A binder for this site on an ArsR family transcriptional regulator from Desulfovibrio has to deal with oily and charged chemistry side by side. The target's helices display methionine, leucine and phenylalanine, bordered by acidic side chains and several arginines. Covering the nonpolar groups is generally favorable, but taking water away from the neighboring charges is costly unless they find new partners.

Target sequence: MSHNEEFQRKAAEDRRLVILRFLDEEDDGLMSVSLMQDALAMMAHRVSRARVLEDAAYLERLGLLKIEYMGDVPLLRLTARGEETARGLATAPGVKRPRRGE

Starting binder sequence: EPTWREIYRAFRAARNVYLAANGGEPAPDDEDDDDDEDGASRRTAEYFRAYARELERRGEENLTPEERVQLRIVRDFIRSYRERQ

Predicted starting complex, target first:
Amino acid sequence: MSHNEEFQRKAAEDRRLVILRFLDEEDDGLMSVSLMQDALAMMAHRVSRARVLEDAAYLERLGLLKIEYMGDVPLLRLTARGEETARGLATAPGVKRPRRGE
Amino acid sequence: EPTWREIYRAFRAARNVYLAANGGEPAPDDEDDDDDEDGASRRTAEYFRAYARELERRGEENLTPEERVQLRIVRDFIRSYRERQ
């Protein structure tokens, strides 16, 4: 595995934690994919909408969120397991573990 | 030095102000290319420029402590975005 591939994997792990954290900040645990894309730019995760959906699909396979549709608009909804993961109460493969006090 | 939560809350505040001013419509999406992160950064910068103008219009002395923190976060983002252009 090249250094670039390892960097991209670690960046994705961090980005997935950030996705869960942002959803956890919302009262209903719900956010559109396009809003998530814009919010992620604040954390130096400047990624395409397709990349956000790719990460969301990964997280959905782990049961940490659900991808729901309002018409053609994809929305992300946090699950109870996703909430635990965002808060560091559980771990998940491919999701960065929060440091103490994060 | 700002926490991720402070950064996110600044983003949310800026977006809410933008939506209120634009009839509930988000910033225009001129759909970027396949890996074009610039679209998201452009929209966020647009939200932040509008928010900074609103806060500056009210006068910094009239802002709450939270709004002062948010204005600093927003200005730092806009400066960084311009430097990448």
């Amino acid at each position: 595995m090249s250094h670039n591939e390892e960097f991209q994997r670690k960046a994705a792990e961090d980005r997935r934690l950030v996705i869960l954290r942002f959803l956890d900040e919302e009262d209903d645990g719900l956010m559109s994919v396009s809003l998530m894309q814009d919010a992620l730019a604040m954390m130096a995760h400047r990624v395409s909408r397709a990349r956000v959906l790719e990460d969301a699909a990964y997280l959905e396979r782990l049961g940490l969120l659900k991808i729901e549709y309002m018409g053609d608009v994809p929305l992300l909804r946090l699950t109870a397991r996703g909430e635990e993961t965002a808060r560091g109460l559980a771990t998940a493969p491919g999701v960065k573990r929060p440091r103490r006090g994060e | 030095e700002p926490t991720w939560r402070e950064i996110y809350r600044a983003f949310r505040a800026a977006r809410n102000v933008y939506l209120a001013a634009n009839g509930g419509e988000p910033a225009p999406d001129d759909e970027d290319d396949d890996d074009d992160e610039d679209g998201a950064s452009r929209r966020t910068a647009e939200y932040f420029r509008a928010y900074a103008r609103e806060l500056e219009r009210r006068g910094e002395e009239n802002l709450t402590p939270e709004e002062r923190v948010q204005l600093r976060i927003v200005r730092d983002f806009i400066r960084s975005y311009r430097e990448r252009q």

Every structure and every verdict on binding here comes from computation, with nothing measured.

The binder is an 85-residue miniprotein. Its first helix lies across the target's Phe22, Leu35, Met42 and Met43 and reaches the target's Glu25 and Glu26. Its second helix meets the target around Gln37 and Asp38, and its third touches the target's Met42. Each variant carries one substitution in the binder and is compared with the template, meaning the best design so far.

Changing tryptophan 4 to glutamine puts the variant far behind in the prediction. The tryptophan, in the first helix, rests against the target's Arg21, Phe22, Glu25 and Met43, whereas the glutamine variant cannot be placed reliably. A small polar amide probably cannot replace the broad indole ring.

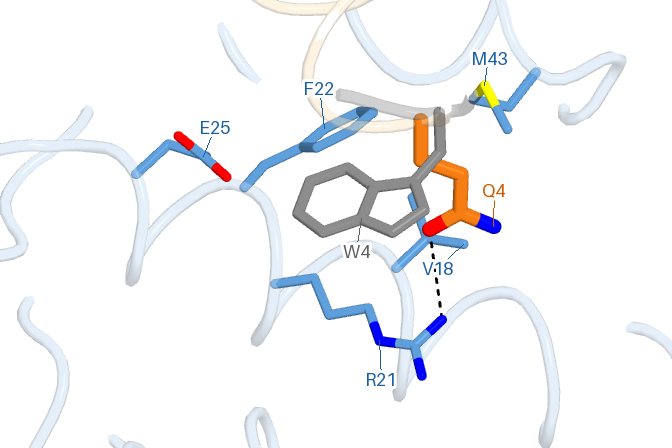
Tryptophan 4 (gray) to glutamine (orange), with the target's Arg21, Phe22, Glu25 and Met43 in blue. In every panel, a dashed line is a polar contact in that particular model; the text follows the consensus of the predictions, so the two can differ.

With aspartate 36 to threonine, the variant comes out ahead in the prediction and becomes the template. The aspartate, in the loop before the second helix, has no lasting target contact, while threonine makes a backbone hydrogen bond with the target's Gln37. Removing a charge from this very acidic loop may help it settle against the target.

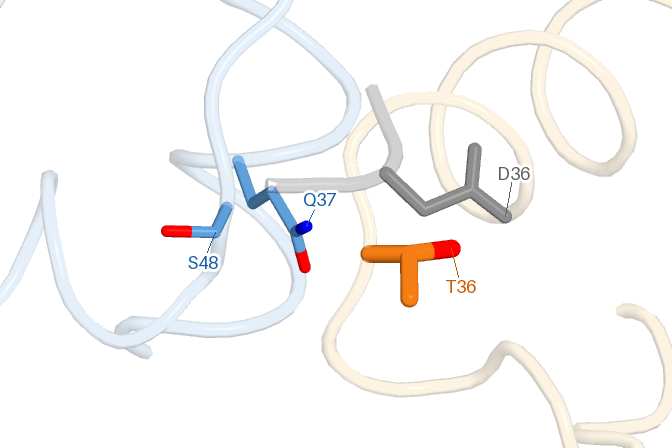
Aspartate 36 to threonine, beside the target's Gln37 and Ser48.

Tryptophan 4 to tyrosine falls far behind the new template in the prediction. Tyrosine still meets the target's Arg21, Phe22 and Met43, but trades Glu25 for Val18. The binder's Arg9 also loses its salt bridge to the target's Glu25, and binder Arg12 its hydrogen bond to that residue's backbone, suggesting that the smaller ring seats the helix differently.

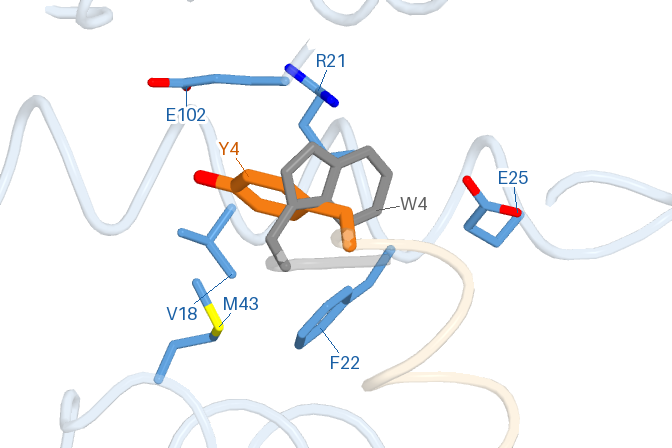
Tryptophan 4 to tyrosine, among the target's Val18, Arg21, Phe22, Glu25 and Met43.

The prediction places glutamate 37 to arginine far behind. This second-helix glutamate lies against the target's Arg46 and Val47, and with arginine no dependable complex emerges. Repulsion from the target's Arg46 is a plausible cause.

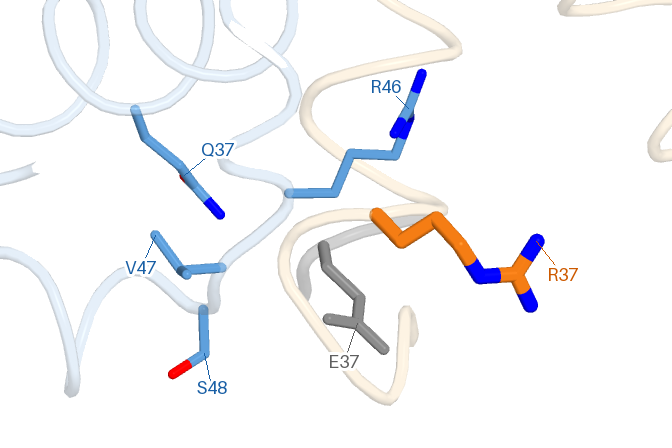
Glutamate 37 to arginine, overlaid on the template's pose near the target's Arg46 and Val47.

Substituting tryptophan 4 to lysine leaves the design far behind in the prediction, without a trustworthy binding arrangement. Lysine could in principle pair with the target's Glu25, but a thin, flexible chain seems a poor cover for the target's Phe22 and Met43.

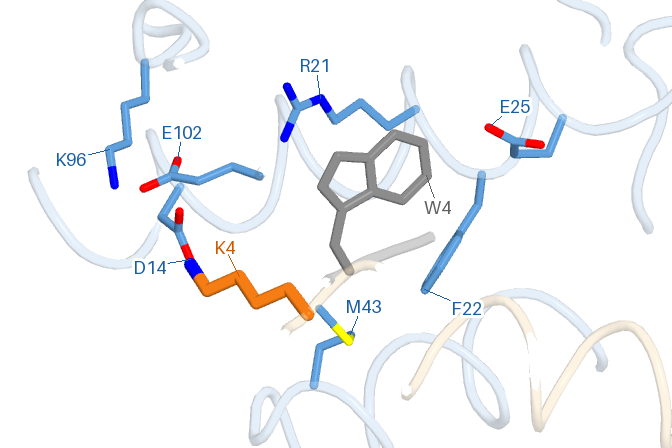
Tryptophan 4 to lysine, with the target's Arg21, Phe22, Glu25, Met43 and Glu102.

Glutamate 37 to glutamine comes out behind in the prediction. Glutamine keeps the contacts with the target's Arg46 and Val47, although the binder's Tyr8 no longer leans on the target's Glu26. Since a neutral side chain costs something here and a positive one costs much more, negative charge near the target's Arg46 appears useful.

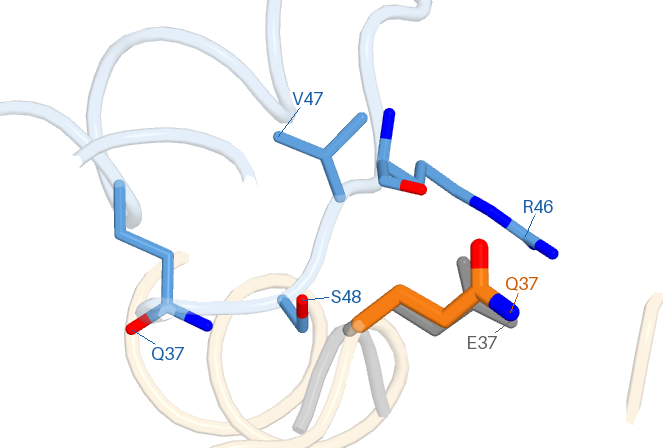
Glutamate 37 to glutamine, near the target's Gln37, Arg46, Val47 and Ser48.

For phenylalanine 11 to tyrosine, the predicted result is far behind the template. The first-helix phenylalanine sits among the target's Leu35, Asp38, Ala39 and Met42, and tyrosine keeps all but Leu35. The added hydroxyl may be hard to accommodate, shifting the ring off that leucine.

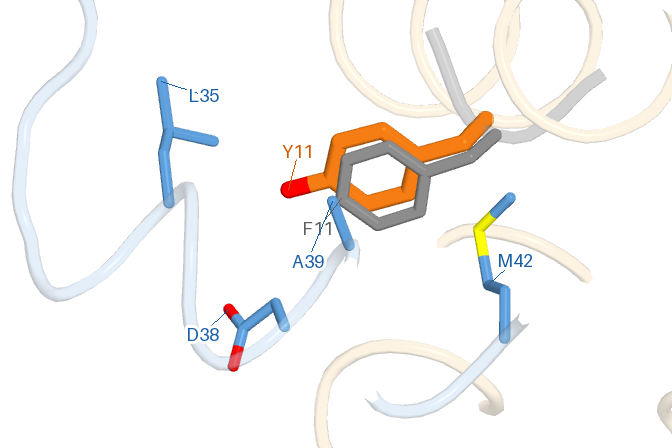
Phenylalanine 11 to tyrosine, among the target's Leu35, Asp38, Ala39 and Met42.

Phenylalanine 11 to methionine ends up far behind in the prediction. Methionine touches the same target residues as the ring, yet the binder's Asp35 loses its backbone hydrogen bonds with the target's Gln37 and Arg49, along with its packing against that arginine. A rigid ring may hold the binder in position better than a flexible chain.

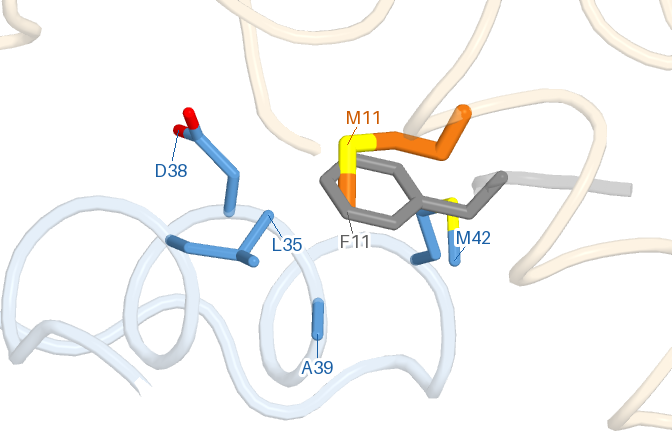
Phenylalanine 11 to methionine, with the target's Leu35, Asp38, Ala39 and Met42.

Changing threonine 44 to tyrosine sends the variant far behind in the prediction. From the second helix, threonine hydrogen bonds to the backbone of the target's Asp38 and touches its Met42. The variant has no convincing docked structure, perhaps because tyrosine is too long for such close quarters.

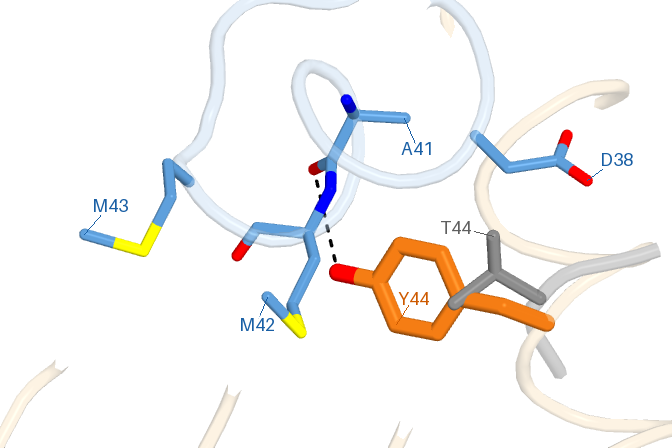
Threonine 44 to tyrosine, by the target's Asp38, Ala41, Met42 and Met43.

The variant with tyrosine 8 to leucine is predicted to lie far behind. This first-helix tyrosine contacts the target's Phe22, Glu25, Glu26, Met31 and Ala39, and hydrogen bonds to Glu26. Leucine has neither ring nor hydroxyl, which may explain why the binder's placement becomes uncertain.

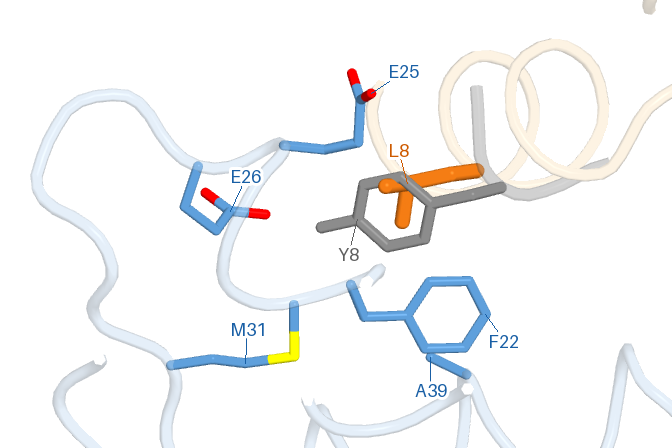
Tyrosine 8 to leucine, among the target's Phe22, Glu25, Glu26, Met31 and Ala39.

Arginine 5 to tyrosine comes out far behind in the prediction. The first-helix arginine lies along the target's Glu25 and forms a salt bridge with it, while tyrosine yields no reliable complex. The lost charge pairing is a likely reason.

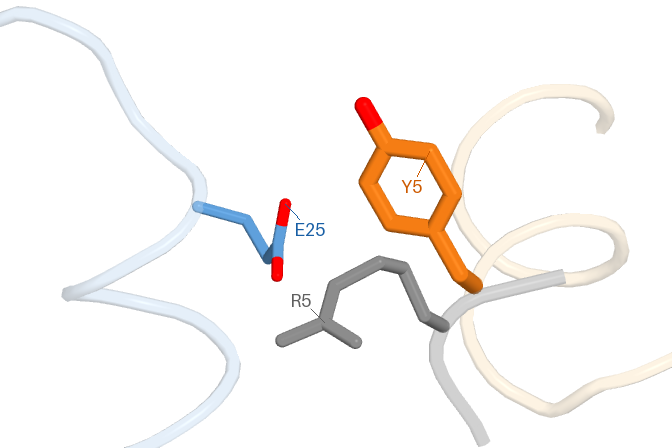
Arginine 5 to tyrosine, beside the target's Glu25.

With phenylalanine 11 to histidine, the design drops far behind in the prediction and has no well-defined position on the target. Histidine is probably too small and polar for the surface between the target's Leu35 and Met42. Together with tyrosine and methionine, it points to a preference for a wholly nonpolar ring.

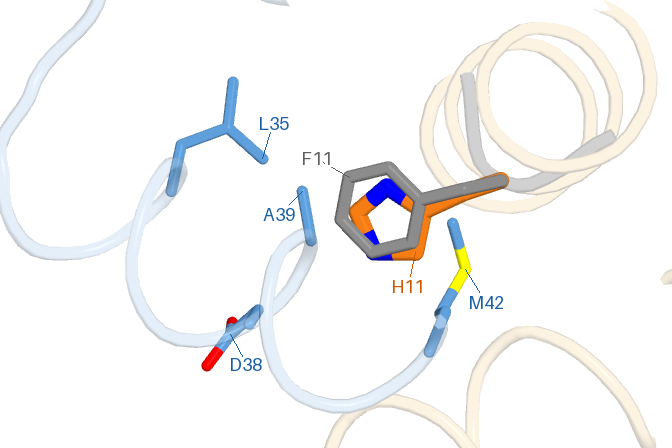
Phenylalanine 11 to histidine, near the target's Leu35, Asp38, Ala39 and Met42.

Changing aspartate 35 to glycine moves the variant ahead in the prediction, and it joins Thr36 in the template. Glycine gives up this loop position's salt bridge and packing with the target's Arg49, but keeps the backbone hydrogen bonds with the target's Gln37 and Arg49. The main chain seems to matter most here, and glycine's wider range of backbone angles may let it bond with less strain.

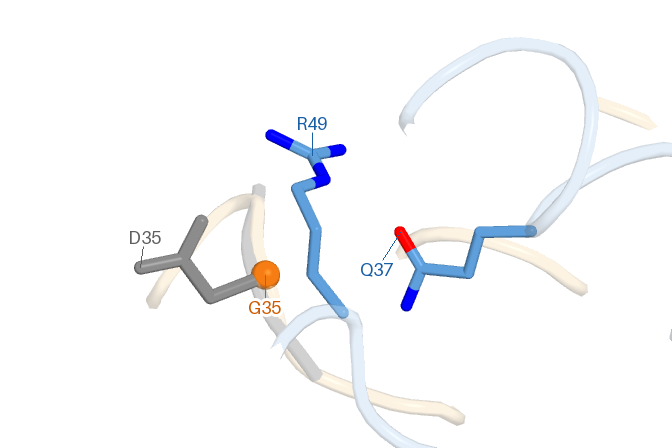
Aspartate 35 to glycine, beside the target's Gln37 and Arg49.

The prediction puts arginine 5 to isoleucine far behind this template. Isoleucine touches the target's Glu25 but cannot form a salt bridge, and the binder's Trp4 loses contact with that glutamate. The binder's Arg12 gains a salt bridge to it, apparently without compensating. As with tyrosine, position 5 seems to miss its positive charge.

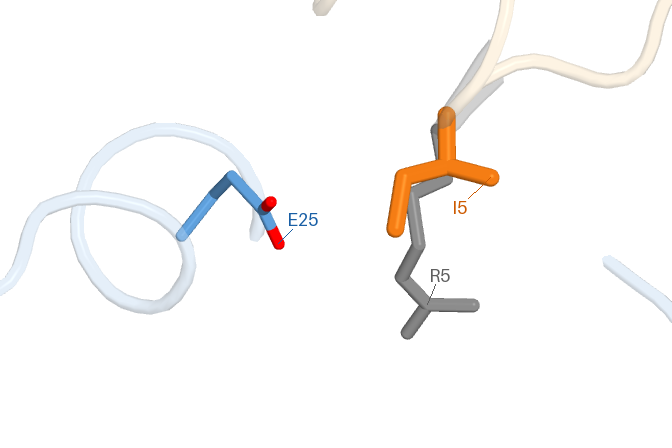
Arginine 5 to isoleucine, next to the target's Glu25.

Arginine 43 to tyrosine lands far behind in the prediction, with no credible docking. The second-helix arginine rests on the target's Asp38 and pairs with its charge, though it also sits near the target's Arg49. The salt bridge seems to be worth more than any relief from that repulsion.

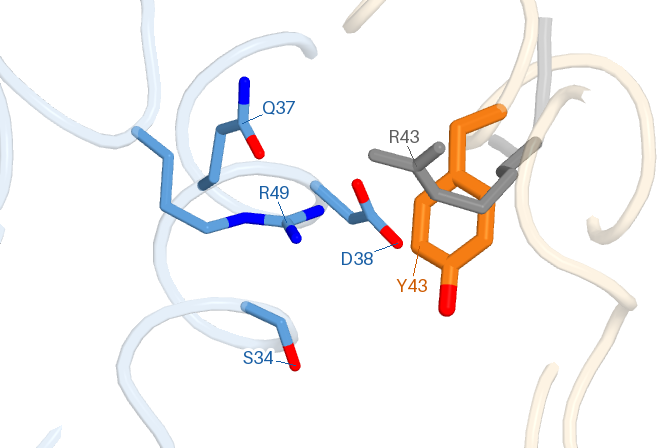
Arginine 43 to tyrosine, overlaid on the template's pose near the target's Gln37, Asp38 and Arg49.

Substituting tyrosine 8 to tryptophan leaves the variant far behind in the prediction. The larger ring reaches the same target residues but lacks the hydrogen bond to the target's Glu26. The binder's Arg9 and Arg12 also lose their respective salt bridge and backbone-directed hydrogen bond to the target's Glu25. Alongside the leucine result, this suggests that tyrosine's size and hydroxyl suit the site.

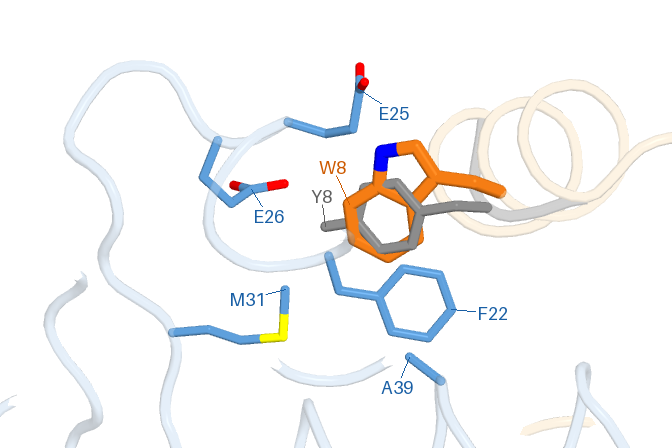
Tyrosine 8 to tryptophan, with the target's Phe22, Glu25, Glu26, Met31 and Ala39.

Phenylalanine 77 to arginine comes out behind in the prediction. The third-helix ring lies against the target's Met42, whereas arginine hydrogen bonds to that residue's backbone. The polar bond probably does not repay the lost nonpolar contact.

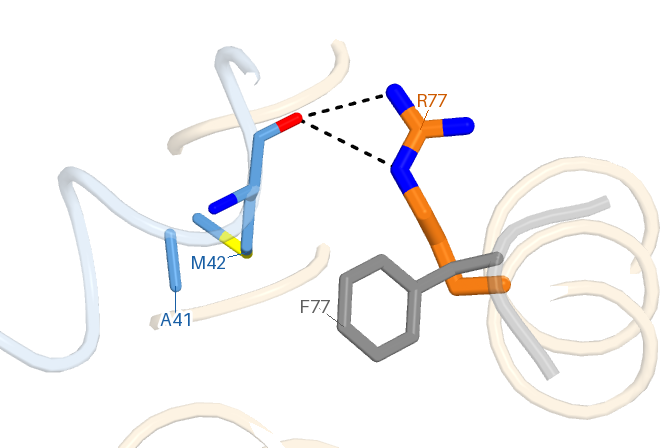
Phenylalanine 77 to arginine, by the target's Ala41 and Met42.

With tryptophan 4 to alanine, the variant trails far behind in the prediction and cannot be positioned with confidence. In this template the indole covers the target's Arg21, Phe22, Glu25 and Met43 and also hydrogen bonds to its Glu102. A methyl group presumably leaves most of that surface bare.

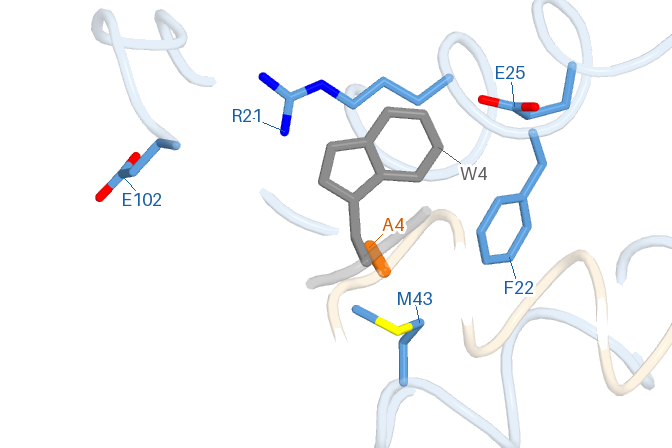
Tryptophan 4 to alanine, among the target's Arg21, Phe22, Glu25, Met43 and Glu102.

Phenylalanine 48 to alanine comes out far ahead in the prediction and is kept. The second-helix phenylalanine presses against the target's Met42, which alanine only grazes. The contacts do not explain the gain. One possibility is relief of crowding, since the binder's Ile7, Phe11, Thr44 and Phe77 also converge on that methionine.

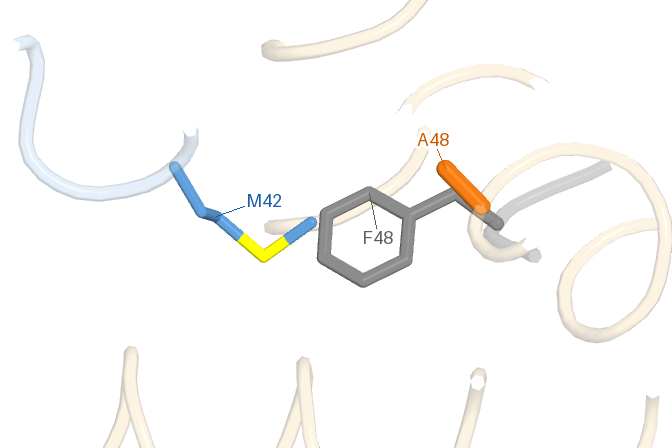
Phenylalanine 48 to alanine, beside the target's Met42.

The best design overall combines aspartate 35 to glycine, aspartate 36 to threonine and phenylalanine 48 to alanine. It comes out far ahead of the starting binder in the prediction, with a confidently modelled interface.

Final binder sequence: EPTWREIYRAFRAARNVYLAANGGEPAPDDEDDDGTEDGASRRTAEYARAYARELERRGEENLTPEERVQLRIVRDFIRSYRERQ

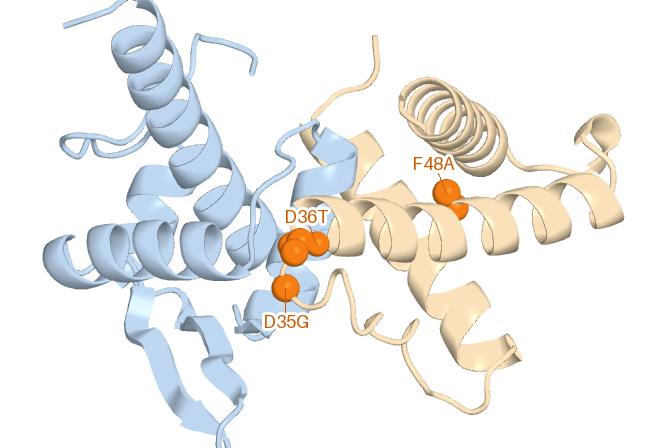
The final complex, with the target pale blue, the binder pale orange and the side chains that differ from the start as orange spheres.

Against this target, the predictions favor a binder whose first helix carries specific aromatic side chains. Trp4 covers the target's Arg21, Phe22 and Met43, Tyr8 combines ring packing with a hydrogen bond to the target's Glu26, and Phe11 fits between the target's Leu35 and Met42. Around these, they favor complementary charges: binder Arg5 at target Glu25, binder Arg43 at target Asp38, and binder Glu37 near target Arg46.

Around the target's Met42, the preferred binder residues are a compact hydrogen bonder at Thr44, a nonpolar ring at Phe77 and a small side chain at Ala48. In the binder's loop, Gly35 and Thr36 are favored over aspartates and make backbone hydrogen bonds with the target, while Asp29 and Asp34 supply salt bridges to the target's Arg49 in the final model.

The predictions argue against exchanging the first helix's contact rings, even for similar ones, against removing or reversing the matched charges at binder positions 5, 37 and 43, and against bulky rings at binder positions 44 and 48.